# Side-chain substitutions in a minibinder for the methylaspartate mutase sigma subunit

The target is the methylaspartate mutase sigma subunit from Actinomycetes.

Target sequence: MTGTTGSGRGVLVLGVTASDAHSVANQLIAHRLRAEGYTVHNLGACTSIEEFARAVREHPETLAVVVGSLNGHAYDDLRPLPAARAAGELACPVVLGGNLSVGSHKDGGTEDRLRALGVDHVLTGLGDLVPLLHELERRAAAARAPRAG

Starting binder: SSVDKELVEDYKNEIKELIEFLSSDRKEYIEKAKDENLPKKERKKYKKKVKLSKKIIKRLKKLLKMDDKDPNYIEEISERLEDVADAAQPIFSN

The predicted pose of the binder on its target:
């Protein structure tokens, strides 16, 4: 069965909260996701939470916001996330990916802190990104399907 | 200084992540290139992706060997990484 949105697999907002060093992975990830059939609004490097929220307002059917951070500063970059979610500005899933070999300076406690900020999914590997998005697509499709009476 | 060292590590980490990302996709391309349930046209497409992804991964591994004590490292690695990204785009084309 093809996608339930009628034209493609869904809309993604993609960006990087950290330094210019992350910009190449950001571009290749955008290409990979477009090849998978997603419509990708790539905000690029040095993207603020406000900019992610603005993109979601402009594209209200956004399936997920995919955030990259490789430099270990994801927690600080994402500090505005709880306020944005409380204001209803980022209601869709937020997926954080990044440095798989090191992560931030802290160990497993870092993931708990990121989830407390409102990150819905913390990727342990970029190989997990596409399978996760397929699952989120299926959940979104199921939520829109009318129930048989 | 300390900012430059963080940026060097950021580039190295980005390159390692890209190698793993492409390597994961390449395993799938190899399987699809051998899949007798796919038309010959599709298997040929995946064979091309196997070859190109191998070349890109090799180039990325070569970037990890660059001298990170070279005063021009940041400028050179960023430019070469952009060149690799441009070369990689056809892997994801139809």

Every structure and every effect on binding described here comes from computation, not experiment.

## The first and third helices

Do E14L and E82K render the binder less effective? Binder E14 rests against target H22, V24 and A25 and hydrogen-bonds to the backbone of the latter two, while binder E82 grazes V24.

Yes, it is predicted to be less effective, and the starting design remains the parent. The variant has no reliable pose. Leucine's side chain cannot form hydrogen bonds, a plausible cause, though E82K may contribute.

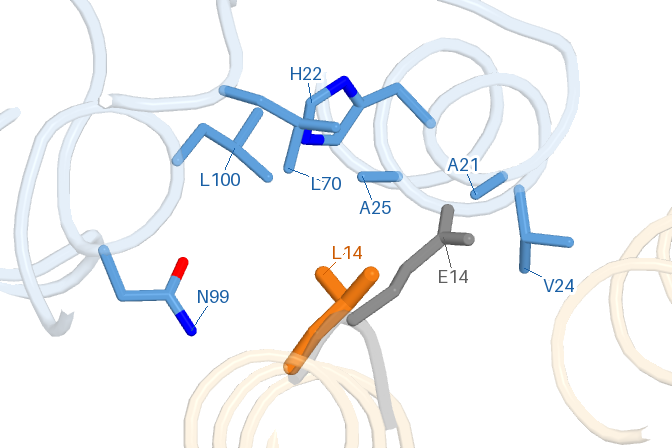
E14L near target H22, V24 and A25, with the old side chain gray, the new one orange and target residues blue. In every panel, a dashed line is a polar contact in that particular model; only those that persist from model to model count as bonds in the text.

How would L81S and A85F change the interaction? In the binder's third helix, L81 leans on target V24, and A85 brushes V24 and L28.

They are predicted to weaken it, leaving the binder's placement uncertain. Serine probably gives up hydrophobic contact, while phenylalanine may be too bulky for alanine's space.

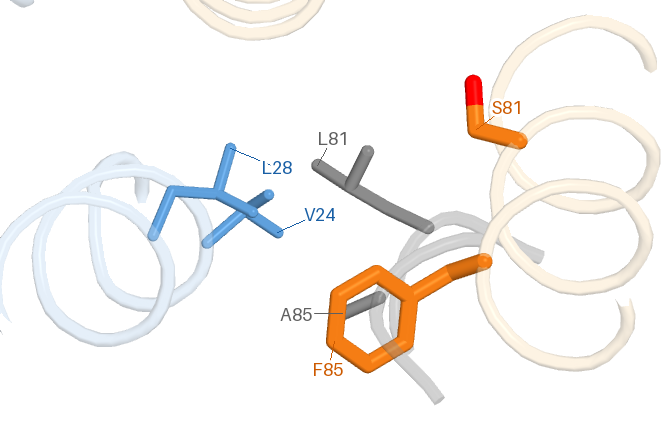
A85F and L81S beside target V24 and L28.

Do E14R and V84I raise binding? Binder E14 holds the target backbone at V24 and A25, whereas V84 has no lasting contact.

They don't; predicted binding falls, and no convincing complex emerges. Target V24 and A25 begin a helix, where exposed backbone NH groups tend to welcome a carboxylate. Arginine, a positive hydrogen-bond donor, probably suits that spot poorly.

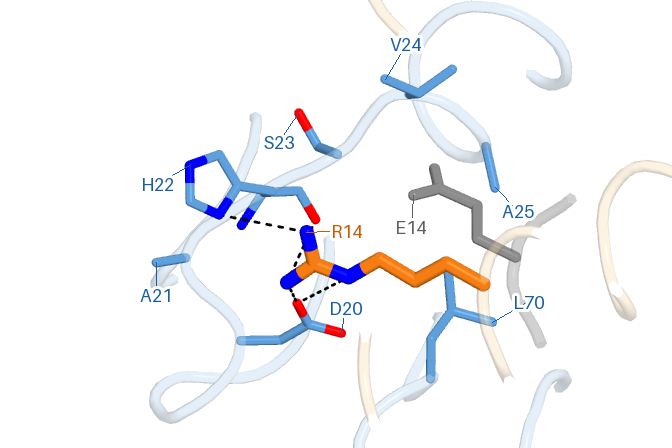
E14R near target H22, S23, V24 and A25.

Do D10E, N13K, S23R and L63I help or hurt? Binder D10 skims target S19, L70 and N71, and N13 skims L70, N99 and S101. Binder S23 and L63 make no consistent contact.

They hurt predicted binding, and the pose is unresolved. Such faint original contacts do not explain the loss.

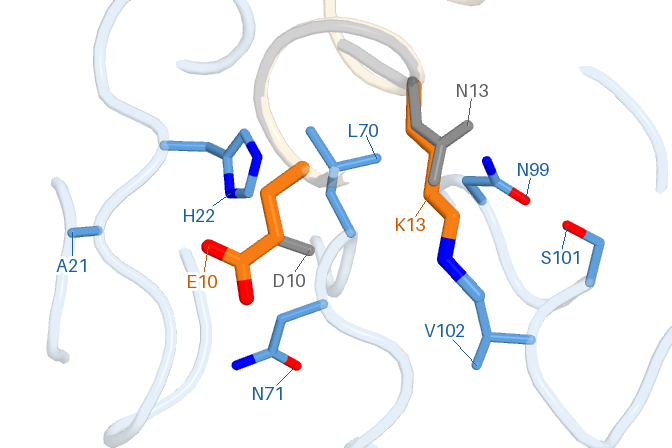
D10E and N13K near target L70, N71, N99 and S101.

Do Y11Q, E17L, L81Y and A85E make the binder stickier? Binder E17 lies against target G98 and N99, L81 meets V24, and A85 lightly touches V24 and L28. Y11 has no regular partner.

No, it is predicted to be less sticky, with no dependable pose. A charge at binder position 85 may sit badly beside two hydrophobic residues, but any of the four substitutions could be responsible.

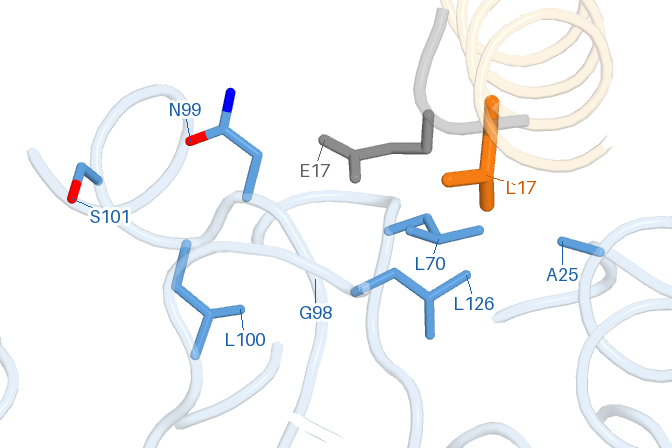
E17L near target L70, G98, N99 and L126.

## Around target V24 and A25

Do E14D and E82S reduce affinity? Binder E14 bonds to the backbone of target V24 and A25, and E82 only just reaches V24.

Yes, predicted affinity drops, and the model cannot place the binder with confidence. Aspartate keeps the charge but is one carbon shorter, which suggests that reach matters too.

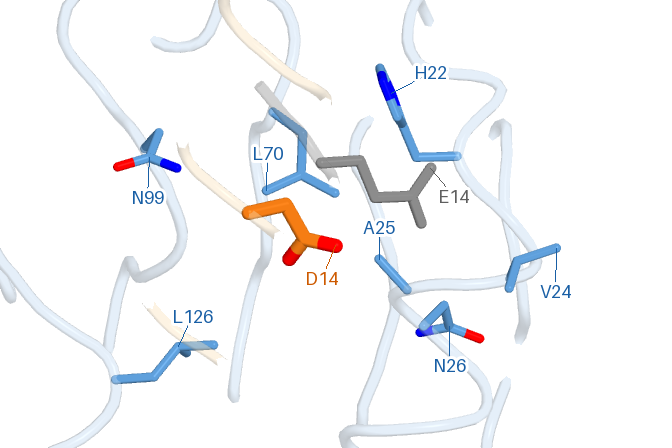
E14D near target H22, V24 and A25.

Do E14M and F92R render the binder less effective? Binder E14 anchors to target V24 and A25, and F92 lies against H31 and R32.

Yes, the prediction is a less effective binder with no settled pose. Methionine has length but no carboxylate, and the new arginine could be repelled by target R32.

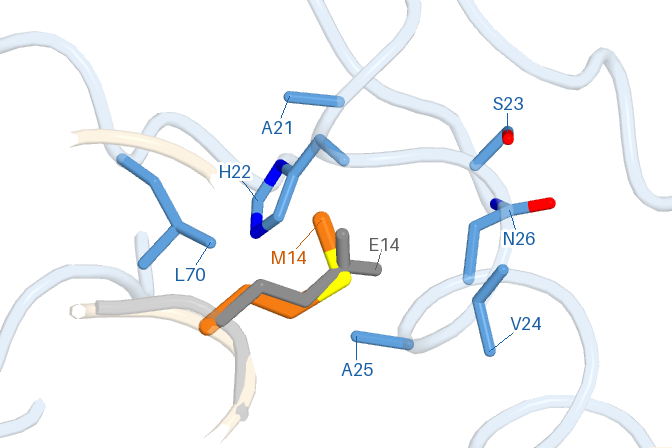
E14M near target H22, V24 and A25, with the variant overlaid on the parent's pose.

How would D10F, E14Q, L18Q and D25Y change the interaction? Binder D10 grazes target S19, L70 and N71, and E14 makes its backbone bonds. Binder L18 contacts target A25 and L28, and D25 forms a salt bridge with R32.

They would weaken it, according to the model, which finds no trustworthy arrangement. Losing the charge at binder position 14 and placing a polar amide at 18 are both plausible causes.

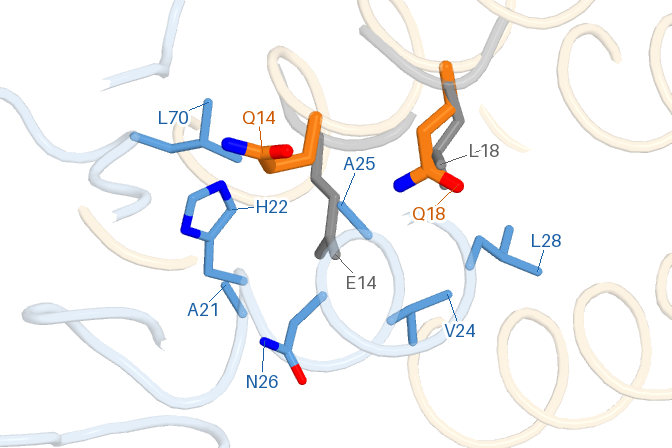
E14Q and L18Q near target V24, A25 and L28, with the variant overlaid on the parent's pose.

## Along the binder's first helix

Do Y11W, E14D, E17D and E28L raise binding? Binder E14 holds target V24 and A25, E17 meets G98 and N99, and E28 brushes R32. Y11 has no stable contact.

They don't; computed binding declines, and the pose is doubtful. Shortening both interface glutamates may leave them out of reach of their partners, though neither change is tested alone.

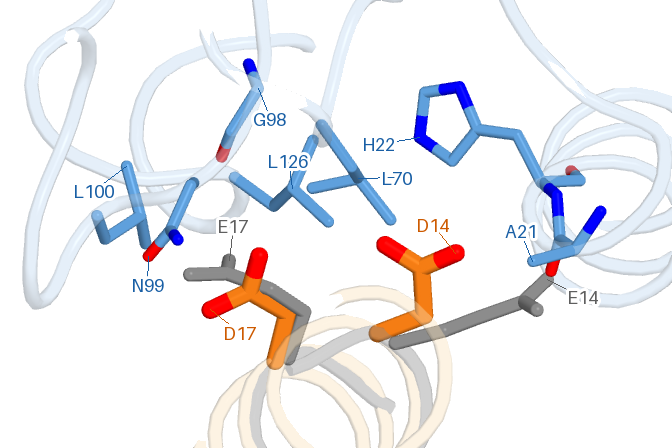
E17D and E14D near target H22, L70, G98 and N99, with the variant overlaid on the parent's pose.

Do E17F and Q89L help or hurt? Binder E17 sits against target G98 and N99, and Q89 makes glancing contact with H31.

They help predicted binding, and this variant becomes the parent. Binder F17 contacts target A25, I29, L70, G98 and L126, while L89 settles against H31. Binder F21 also gains contact with target L28.

The ring at 17 seems to fill a hydrophobic pocket that glutamate leaves mostly unused. Leucine there was part of a losing variant, so size or shape may matter as well as hydrophobicity. The gain cannot be divided between F17 and L89.

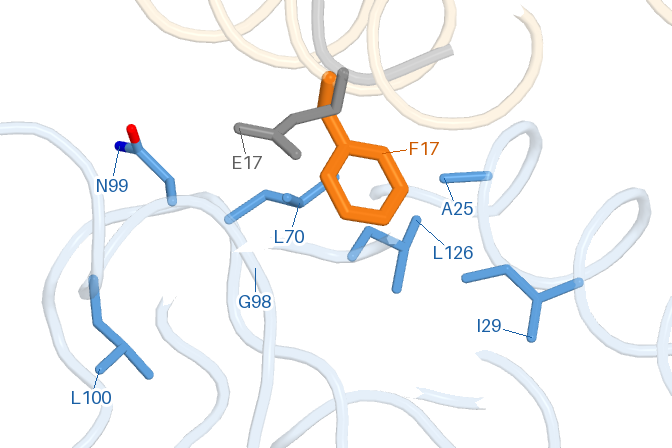
E17F among target A25, I29, L70, G98 and L126.

Do E14I and L18Y make the binder stickier? In this parent, binder E14 touches target H22, A25 and L70 and keeps its backbone bonds. Binder L18 lies on target A25 and L28.

No, it is predicted to be far less sticky, and no credible pose remains. Isoleucine cannot replace the hydrogen bonds, and tyrosine may crowd the target helix.

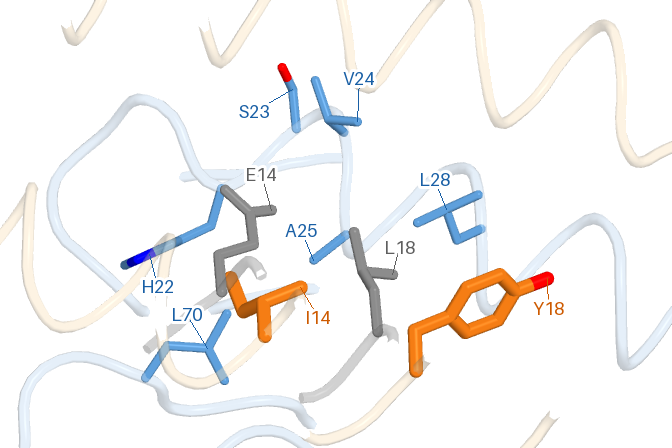
E14I and L18Y near target H22, V24, A25 and L28.

Do E14Q, S24G, L81F and A85K reduce affinity? Binder E14 bonds to target V24 and A25, and binder S24 skims G127. Binder L81 rests on target V24, and A85 now rests on L28.

Yes, predicted affinity falls sharply, with no clear docking position. Glutamine has glutamate's shape without its charge, which may loosen the anchor. Glycine can also destabilize a helix, and the larger residues at 81 and 85 may not fit.

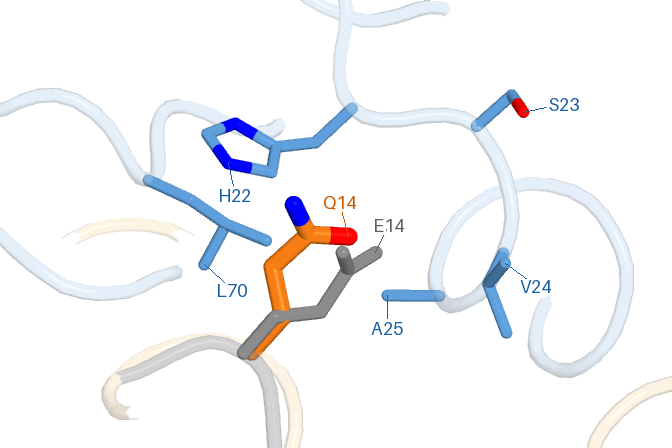
E14Q near target H22, V24 and A25, with the variant overlaid on the parent's pose.

Do F17L and L18R render the binder less effective? Binder F17 occupies the pocket lined by target A25, I29, L70, G98 and L126, and L18 covers A25 and L28.

Yes, it is expected to be much less effective, and its placement is unreliable. Leucine probably underfills the pocket, while arginine brings charge to a hydrophobic surface.

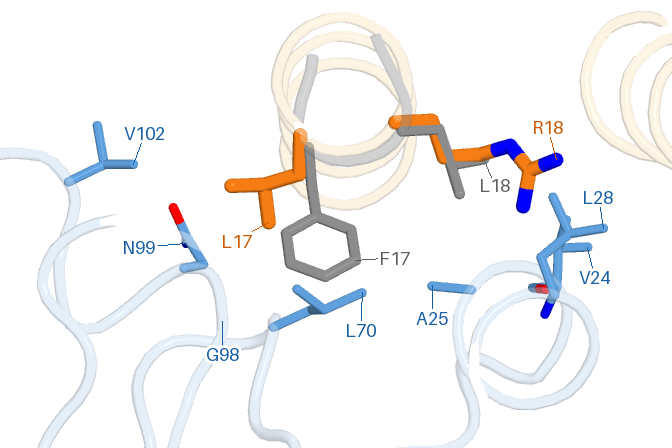
F17L and L18R near target A25, L28, L70 and G98, with the variant overlaid on the parent's pose.

How would F17K and L89I change the interaction? Binder F17 nestles among target I29, L70 and L126, and L89 presses on H31.

They would greatly weaken it in the model, which yields no firm pose. Burying lysine's charge in that pocket is probably costly. The effect of L89I cannot be separated out.

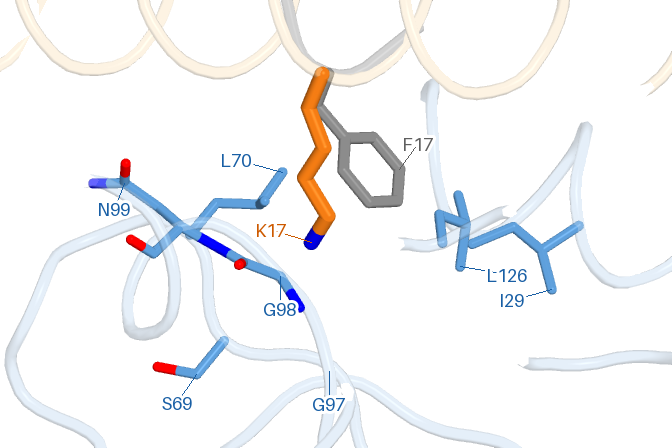
F17K near target I29, L70, G98 and L126, with the variant overlaid on the parent's pose.

## The target helix and its neighboring loops

Do E14N and D25K raise binding? Binder E14 bonds to the backbone of target V24 and A25, and binder D25 pairs with R32.

They don't; predicted binding is far lower, and the complex is poorly defined. Asparagine lacks both glutamate's reach and its charge, and lysine would set a positive charge beside target R32.

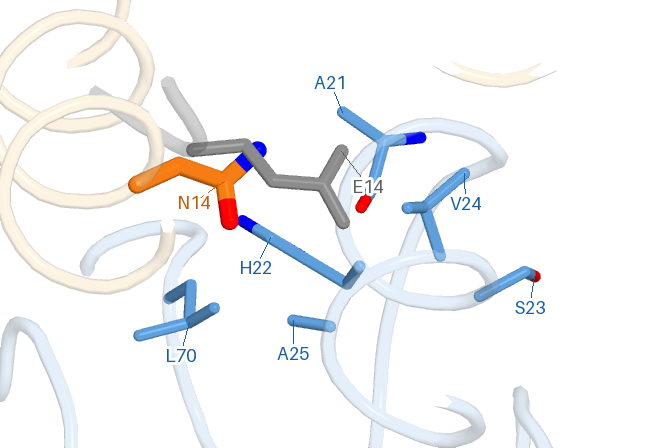
E14N near target H22, V24 and A25.

Do L18I and E82Q help or hurt? Binder L18 contacts target A25 and L28, and E82 grazes V24.

They help, by prediction, and both pass into the new parent. Binder I18 keeps those contacts and adds target V24, while Q82 hydrogen-bonds to target Q27. Binder E28 loses a salt bridge with target R32.

Isoleucine may fit this surface more closely while staying hydrophobic and modest in size, unlike glutamine, tyrosine or arginine. The new hydrogen bond could equally account for the gain.

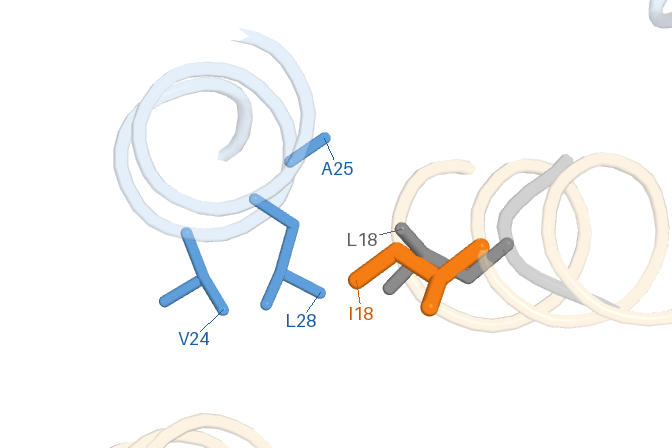
L18I beside target V24, A25 and L28.

Do D10G, S24L, D25I and D86R make the binder stickier? Binder D10 brushes target N71, S24 brushes G127, and D25 forms a salt bridge with R32. D86 has no persistent contact.

Yes, it is predicted to be stickier, and all four are kept. Binder L24 rests on target L126, and I25 lies against R32. Binder G10 lightly touches target H22 and L70, and R86 has no steady partner. Binder E28 regains its salt bridge with R32, though it also sits near the like-charged target E36.

Added hydrophobic contact is a likely benefit, but no single substitution can take the credit. The salt bridge from position 25 appears dispensable here, perhaps because E28 supplies one.

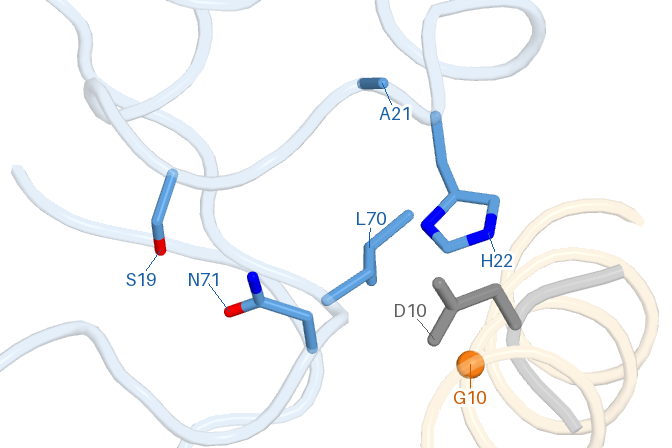
D10G near target H22, L70 and N71.

## The assembled interface

The best design overall carries D10G, E17F, L18I, S24L, D25I, E82Q, D86R and Q89L. It has a confidently modelled interface and far better predicted binding than the start.

Final binder: SSVDKELVEGYKNEIKFIIEFLSLIRKEYIEKAKDENLPKKERKKYKKKVKLSKKIIKRLKKLLKMDDKDPNYIEEISERLQDVARAALPIFSN

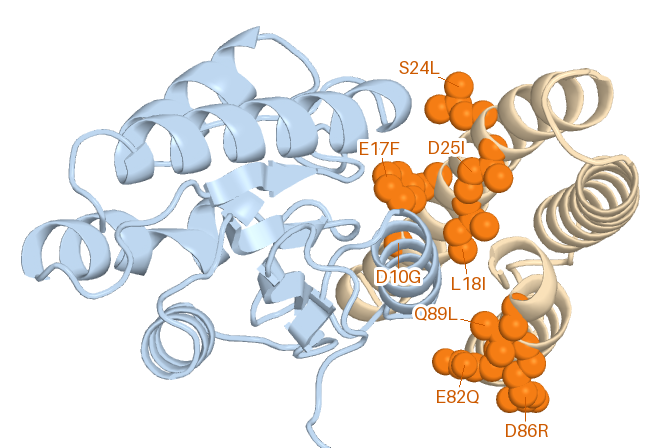
The final complex, with the target pale blue, the binder pale orange and side chains that differ from the start as orange spheres.

What does this target want from a binder?

The predictions favor glutamate at binder position 14, hydrogen-bonded to the backbone of target V24 and A25. Every variant that replaces it fares worse, although each carries other substitutions too.

Beside that anchor, they favor hydrophobic side chains: phenylalanine at binder position 17 in the pocket by target I29, L70 and L126, and isoleucine at 18 against V24, A25 and L28. Binder F21, L24 and I25 extend this surface toward target L126 and R32, and binder E28 pairs with R32. From the third helix, L81 covers target V24, L89 covers H31, and F92 covers L28, H31 and R32.

With the caution that substitutions always come in groups, the predictions argue against smaller or charged residues at binder position 17, polar or bulky ones at 18, and replacing L81 or A85. They also discourage positive charges at 25 or 92, next to target R32.